Engineer: The target is a bacterial metalloregulator, an ArsR/SmtB family transcription factor: METITLHHSAPQAVSLLKAMANERRLLILCYLLEGELSVGTMSDRLELSQSALSQHLAWLRRDGLVATRKESQTVFYRLRSQEVKSMIQLLQQMYC

The starting antibody Fv, numbered sequentially along each chain, is: VH: EVQLQESGPGLVKPGGSLSLSCAASGFNFSTSLMSWVRQTPERGLEWVAYINPYGITEYAPSTVKGRFTVSRDNAKNTLYLQMNSLTSEDTAVYYCAADGEDIPIILAYWGQGTLVTVSS VL: DIQMTQSPASLSASVGDRVTITCRASENIYNLLAWYQQKPGKSPKLLVYNADNLAEGVPSRFSGSGSGTDFSLTISSLQPEDFATYYCQHYGIDVATFGSGTKLEIK

The two are predicted to dock like this:
């Protein structure tokens, strides 16, 4: 191998690292390791208004870290990829 | 002063290709989400695609169907849109737009727009 | 896709009138809604974000309200420069979509 880089996954890795440099967003990402969660469920667990939480989730979606699925009148959020999940799981193993 | 300037107007035959560019200044381009939005009188405003600061993209799924590619060059403060396999339904004014630092994904800054015409 | 139903499509009003334009989302979008103003021959200009926050430099006669699925934009005392087309837009949950616009004309 003449060059070893992160060029295929570098944008996603950078996004994840920057998102995890915020305690609020890291906590959201950690809750999502359990699976999909609605805004209402996360709002209750985090003791944040749905307005404030939905804005944080919009930032995480903008950065490519979470994805949405709609069921009836409810929006569920999940971690976007297995790569994102694996990174957060590593942090959870090391510091939790 | 924020400035977004799209490349000049384009005329393309059906099936052809066109590259648009947008030169940016007056804000921190390298940390902004950049979007392409198009407009016709019949369909109004239609979001086409975005690219976040790190190169992660999202496309309007039914309207671009693998034909369009958004990219950016943060060193040159320039946003690009490659459009392939164009049809008359792609005729529109194309805007370059950027979010603000405080409120992500909101189209706080807009270019003047450039007309793309797809016609025989 | 989340559909945005905007009404009315057009509206005639006089300088000094109070005007309200509505936008309804097909699904709950919480407060993730923006309003834009577009004058003929110009690009859109952001007026309101997160349903009720005025963008910098927007006159205080503009206000936004609503959450969930029902939203409105109000101009408390219409000025000559406010005659334009207004669009709502949802964001943050799904592919961004715009309402079809409300054209506000001088009576």
């Amino acid at each position: 191998m003449e060059t070893i880089t992160l060029h295929h996954s570098a944008p996603q890795a950078v996004s994840l690292l920057k998102a995890m440099a915020n305690e609020r967003r890291l906590l959201i990402l950690c809750y999502l390791l359990e699976g999909e969660l609605s805004v209402g469920t996360m709002s209750d667990r985090l003791e944040l208004s749905q307005s404030a939480l939905s804005q944080h989730l919009a930032w995480l979606r903008r950065d490519g870290l979470v994805a949405t699925r709609k069921e009836s009148q409810t929006v569920f959020y999940r971690l976007r990829s297995q790569e994102v999940k694996s990174m957060i799981q590593l942090l959870q193993q090391m510091y939790c | 002063e924020v400035q977004l300037q799209e490349s000049g107007p384009g005329l393309v035959k059906p099936g052809g290709s066109l590259s648009l560019s947008c030169a940016a200044s007056g804000f921190n381009f390298s940390t902004s989400l950049m979007s392409w939005v198009r407009q016709t009188p019949e369909r109004g405003l239609e979001w086409v695609a975005y690219i976040n600061p790190y190169g992660i993209t999202e496309y309007a799924p039914s309207t671009v169907k693998g034909r369009f590619t958004v990219s950016r060059d943060n060193a040159k403060n320039t946003l690009y849109l490659q459009m392939n396999s164009l049809t008359s339904e792609d005729t529109a004014v194309y805007y370059c737009a950027a979010d603000g630092e405080d409120i992500p994904i909101i189209l706080a800054y807009w270019g003047q727009g450039t007309l793309v015409t797809v016609s025989s | 896709d989340i559909q945005m139903t905007q009404s009315p499509a057009s509206l005639s009003a006089s300088v000094g009138d109070r005007v309200t334009i509505t936008c309804r989302a097909s699904e709950n979008i919480y407060n993730l809604l923006a309003w834009y103003q577009q004058k003929p021959g110009k690009s859109p200009k952001l007026l309101v974000y997160n349903a009720d926050n005025l963008a910098e430099g927007v006159p205080s006669r503009f206000s936004g309200s609503g959450s969930g699925t029902d939203f409105s934009l109000t101009i408390s005392s219409l000025q000559p420069e406010d005659f334009a087309t207004y669009y709502c837009q949802h964001y943050g949950i799904d592919v961004a979509t715009f309402g079809s616009g409300t054209k506000l004309e001088i009576k």

Analyst: Every structure and every effect on binding here comes from computation, not from an experiment.

Engineer: Does heavy N52K/E58Q/D99E make the antibody less effective at binding?

Analyst: Yes, it is predicted to be far less effective. In the starting design, heavy N52 hydrogen-bonds to the backbone of target R62, while heavy E58 and D99 form salt bridges with target R61 and R62 respectively. The variant has no reliable pose, but removing an acid and adding a lysine near two arginines is plausibly unfavorable. The starting design remains the incumbent.

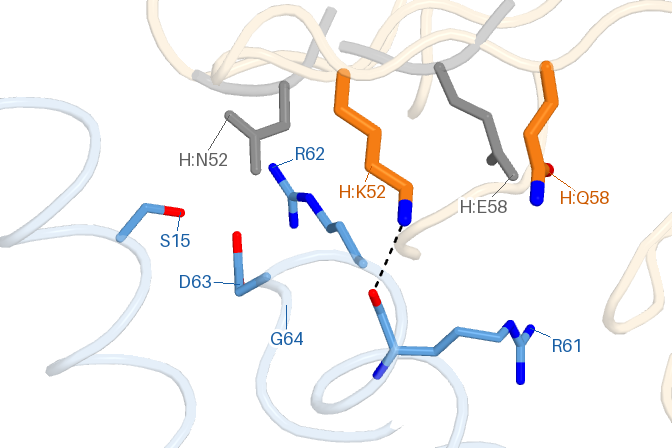
Heavy N52K/E58Q near target R61, R62 and D63, with old side chains gray, new ones orange and target residues blue. These views use one predicted model apiece and draw its polar contacts as dashes; the description keeps to bonds found in a majority of the models.

Engineer: Does heavy P53S/P104I with light G92D leave binding intact?

Analyst: No, it severely impairs predicted binding. Both heavy prolines rest against target R62, with P104 also meeting target W59, and light G92 just grazes target A58, R61 and Y77. The variant cannot be placed with confidence, so its contacts offer no explanation.

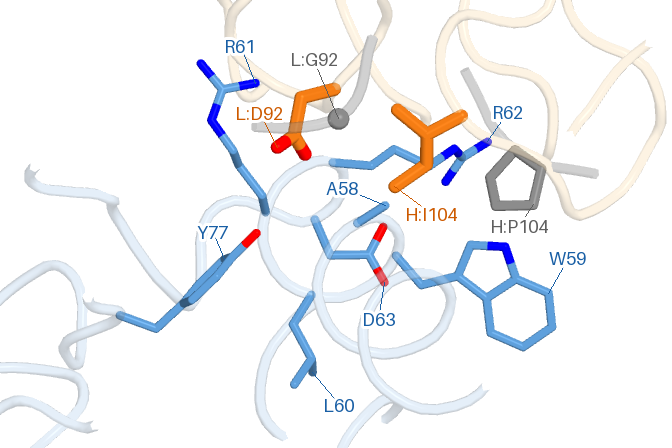
Heavy P104I and light G92D, laid onto the earlier design's pose, near target A58, W59, R61 and R62.

Engineer: Is heavy Y50R/I56V with light Y30R worth pursuing?

Analyst: No, it is expected to bind far worse. Heavy Y50 skims target R61 and R62, heavy I56 contacts target P11 and G64, and light Y30 lies against target V39, Q50 and S54. No dependable pose emerges, though extra positive charge near the target arginines and the loss of the light tyrosine's packing are both suspects.

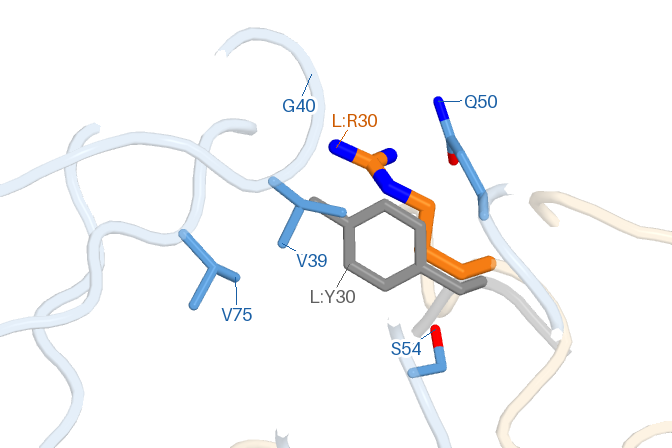
Light Y30R beside target V39, Q50 and S54.

Engineer: Does heavy S32A/Y54L do anything to binding at all?

Analyst: Yes, it strengthens predicted binding, and this variant becomes the incumbent. Heavy 32 only brushes target R62 before and after. Heavy Y54 lies along target V14, S15 and K18, whereas the leucine meets target Q12. Heavy S30, P53 and I56 gain contacts with target P11, S15 and R80 respectively. The smaller side chains may let the loops settle better, but neither swap is tested alone.

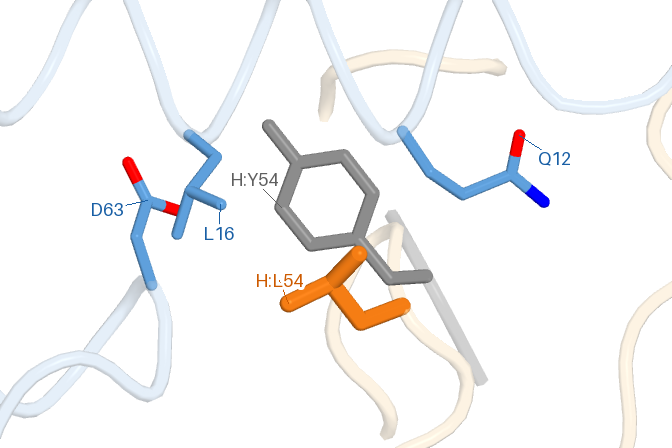
Heavy Y54L near target Q12, L16 and D63, with the old binder laid onto the new pose.

Engineer: Which direction does binding move with heavy N52W/I105Q and light N31H?

Analyst: Sharply downward, in the prediction. In the incumbent, heavy N52 bonds to the target R62 backbone, heavy I105 sits against target A58 and R62, and light N31 touches target S51 and hydrogen-bonds to target Q55. With no trustworthy pose for the variant, crowding by tryptophan and the loss of isoleucine's nonpolar surface are only guesses.

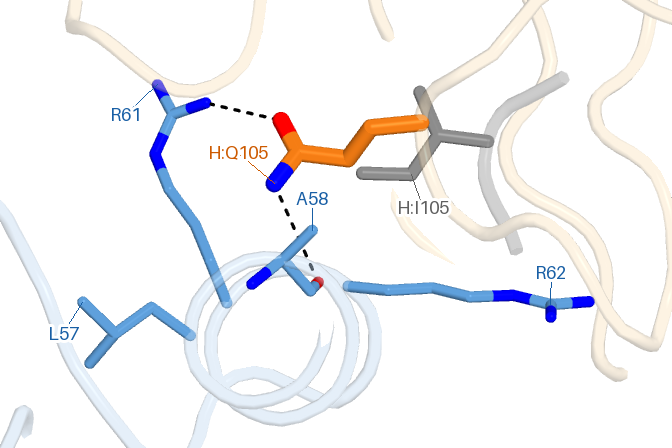
Heavy I105Q beside target A58, R61 and R62.

Engineer: Is heavy A32E/L33A/N52H expected to enhance or reduce affinity?

Analyst: It is expected to reduce it. Heavy E32 gains a salt bridge to target R62, and heavy H52 trades the R62 backbone bond for packing and a hydrogen bond to target D63, while heavy Y50 takes up bonding to that backbone. However, heavy A33 hardly reaches the arginine that leucine covers, and heavy T31 loses its backbone bond to it. The new polar contacts apparently fail to repay these losses.

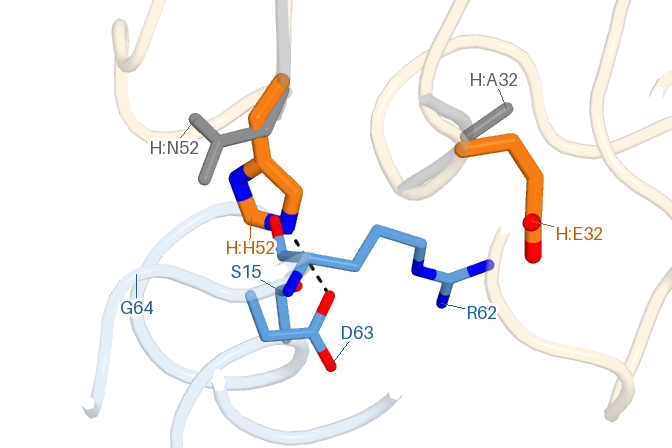
Heavy A32E/N52H near target R62 and D63.

Engineer: Does heavy I56V with light Y30E/V95F render the binder less effective?

Analyst: Yes, much less effective, as modelled. Heavy V56 loses isoleucine's contact with target R80, and light F95, unlike valine, just reaches target R61. Light E30 keeps target V39 and S54 and hydrogen-bonds to S54 and Y77, but gives up Q50. Light N31 and L32 also let go of target Q55, and a salt bridge from heavy E101 to target K18 disappears. Hydrogen bonds may be a poor substitute for a broad ring here.

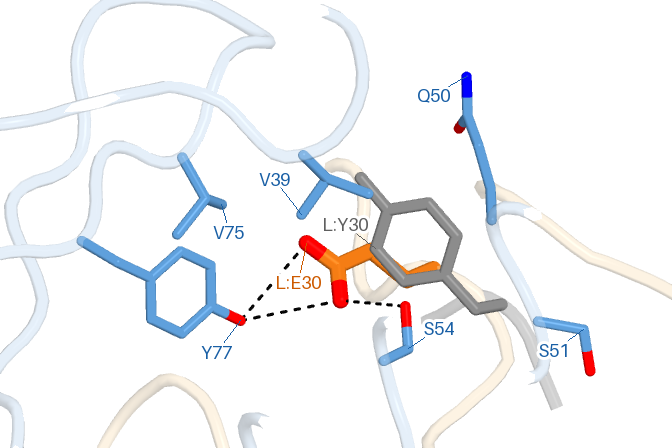
Light Y30E among target V39, Q50, S54 and Y77.

Engineer: Does binding survive heavy I56F/E58G with light N31T intact?

Analyst: No, predicted binding suffers badly. Heavy F56 has only a glancing contact with target R80, and glycine removes the heavy E58 salt bridge to target R61. Light T31 hydrogen-bonds to target S51 instead of Q55, and light L32 leaves target A58. Any of these could contribute.

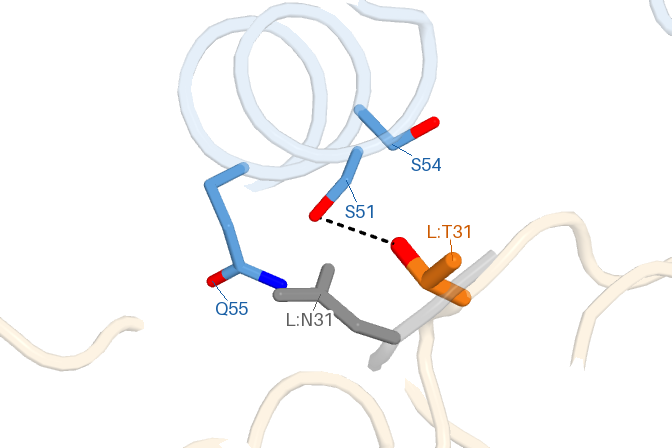
Light N31T beside target S51, S54 and Q55.

Engineer: Is the variant with heavy I103K/I105F and light G92L worth pursuing?

Analyst: Yes, it is predicted to bind better and takes over as incumbent. Heavy 103 has no stable target contact either way. Heavy 105 shifts from target A58 and R62 to R61 and R62, and flat aromatic rings often suit arginines. Light 92 goes from a marginal touch to a backbone hydrogen bond with target R61. Heavy D102 and P104 gain target W59 and A58 respectively. Together these seem to outweigh the losses, which include the heavy E58 salt bridge.

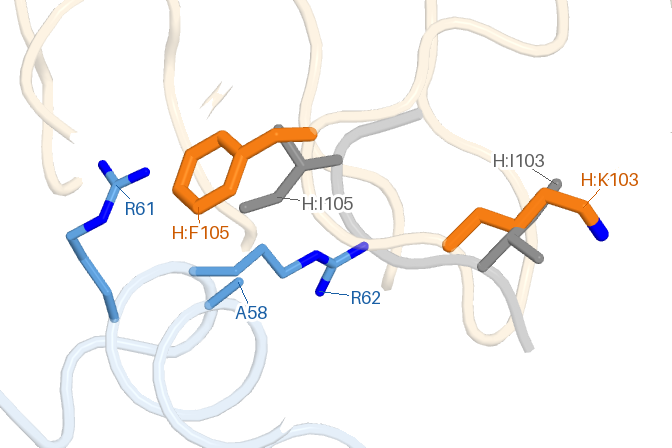
Heavy I103K/I105F, with target A58, R61 and R62.

Engineer: Does heavy L33Y with light L92E affect binding at all?

Analyst: Yes, it weakens computed binding. Heavy Y33 stays on target R62 and adds a hydrogen bond to target D63, while light E92 exchanges the backbone bond to target R61 for a salt bridge. Elsewhere, heavy T31 loses its bond to target R62 and heavy I56 leaves target R80. The larger tyrosine may displace its neighbors, though the glutamate could also be responsible.

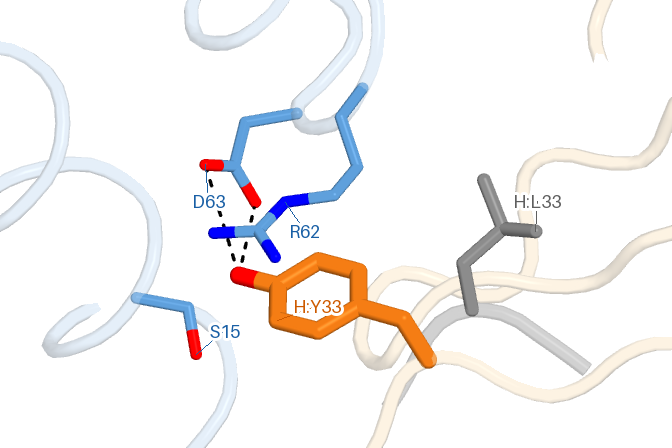
Heavy L33Y near target S15, R62 and D63.

Engineer: Which way does binding go with heavy P53Q/K103R?

Analyst: Nowhere; the prediction stays about flat, so the incumbent stands. Heavy Q53 replaces proline's packing against target R62 with hydrogen bonds to target S15, R62 and D63, and heavy 103 still has no steady partner. The new bonds may merely offset the cost of stripping water from those polar groups.

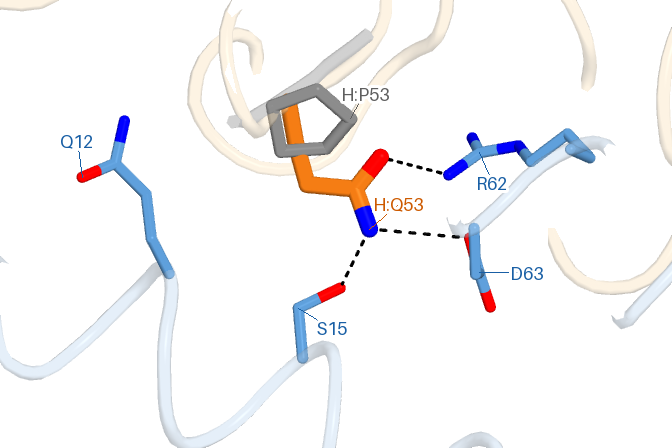
Heavy P53Q beside target S15, R62 and D63.

Engineer: Should heavy S30N with light L32H/L92E raise or lower affinity?

Analyst: It is expected to lower it greatly. Heavy N30 loses serine's faint contact with target P11 and Q12. Light L32 covers target S54 and Q55, but histidine keeps only S54, bonding to its backbone. Light N31 and N50 lose their packing against target S51 and Q55, while light E92 retains the backbone bond to target R61. This suggests a looser fit along the target helix.

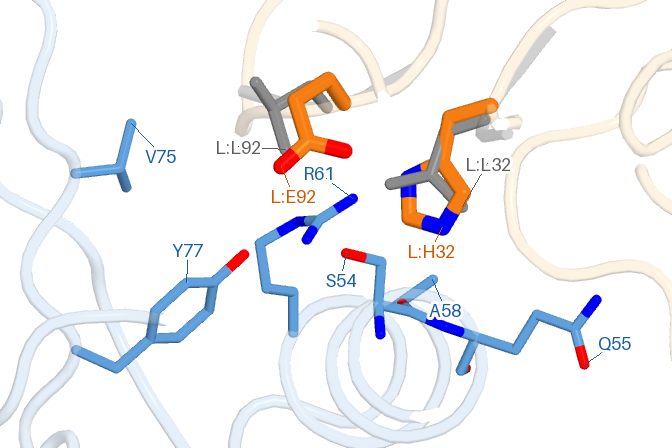
Light L32H/L92E near target S54, Q55, A58 and R61.

Engineer: Is the binder less effective with heavy D99A and light Y91E?

Analyst: Yes, predicted binding is far weaker. Alanine removes the heavy D99 salt bridge to target R62, and heavy D102 comes off target W59. Light 91 keeps its backbone bond to target R61. The missing charge pair is a likely cause, but the lost tyrosine ring may matter too.

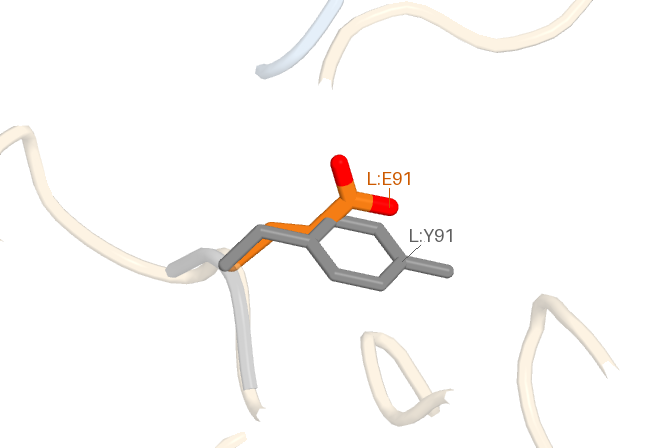
Light Y91E, with no target residue close enough to be drawn.

Engineer: Does heavy S30Y with light Y30L leave binding intact?

Analyst: No, it impairs modelled binding. Heavy Y30 makes firmer contact with target P11 than serine does. Light L30, however, holds only target Q50, dropping V39 and S54, and light L32 loses target Q55. Leucine probably cannot span the patch as tyrosine does.

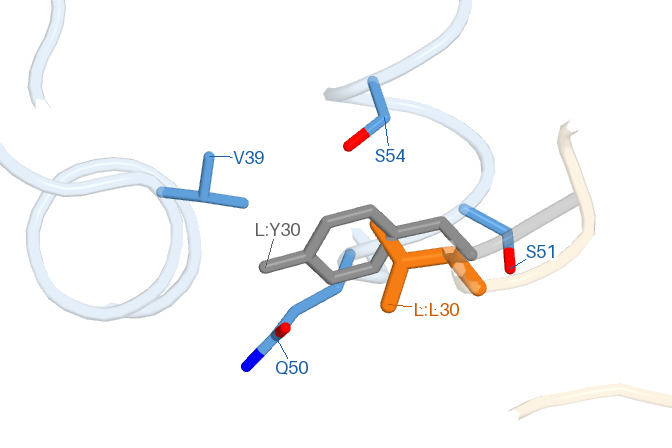
Light Y30L near target V39, Q50 and S54.

Engineer: Is heavy P53L with light I93T/A96L worth taking forward?

Analyst: Yes, it is predicted to bind better and becomes the incumbent. Heavy 53 moves from target R62 to lie against Q12 and D63. Light T93 exchanges isoleucine's packing against target K70 and V75 for a backbone hydrogen bond to target R61. Light 96 makes no lasting target contact before or after. Either new interaction could help, and their shares cannot be separated.

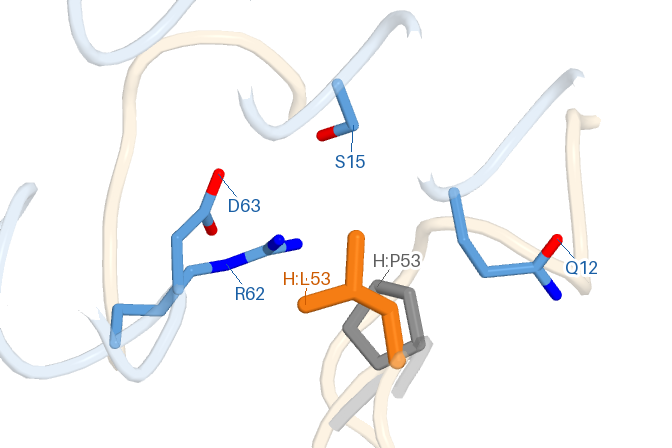
Heavy P53L beside target Q12, R62 and D63.

Engineer: Which design is best overall?

Analyst: This incumbent, which carries heavy S32A/P53L/Y54L/I103K/I105F and light G92L/I93T/A96L. It has a confidently modelled interface and is predicted to bind far better than the start. Its sequence is: VH: EVQLQESGPGLVKPGGSLSLSCAASGFNFSTALMSWVRQTPERGLEWVAYINLLGITEYAPSTVKGRFTVSRDNAKNTLYLQMNSLTSEDTAVYYCAADGEDKPFILAYWGQGTLVTVSS VL: DIQMTQSPASLSASVGDRVTITCRASENIYNLLAWYQQKPGKSPKLLVYNADNLAEGVPSRFSGSGSGTDFSLTISSLQPEDFATYYCQHYLTDVLTFGSGTKLEIK

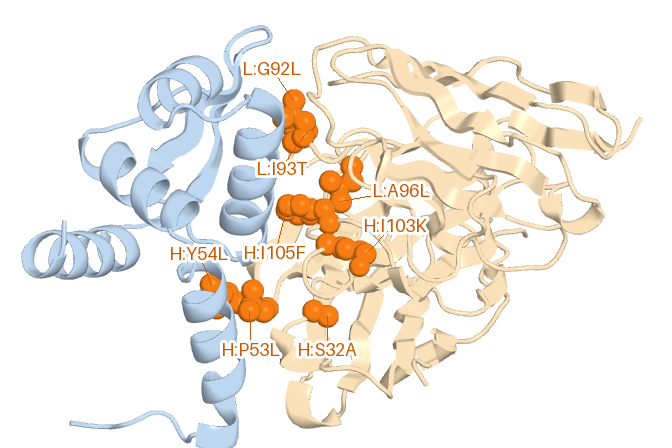
The whole final complex, with the target pale blue, the binder pale orange and side chains that differ from the start as orange spheres.

Engineer: What does this target want from a binder?

Analyst: The predictions favor enclosing target R61 and R62. Around R62, that means an acid at heavy D99, hydrogen bonds from heavy N52 and the heavy T31 backbone, and nonpolar packing from heavy L33, P104 and F105. Target R61 takes the same phenylalanine, backbone bonds from light 91 to 93, and a salt bridge from light D94.

Nearby, they favor tyrosine at light 30 across target V39, Q50 and S54, with asparagine at light 31 and leucine at light 32 engaging target Q55. Leucines at heavy 53 and 54 and light 92 accompany gains.

They disfavor every variant that replaces heavy L33, N52 or D99, alters light 30 to 32, or puts an acid at light 92. Those swaps always come with others, so each preference is an inference. In general, avoid giving up established packing just to add side-chain hydrogen bonds or salt bridges.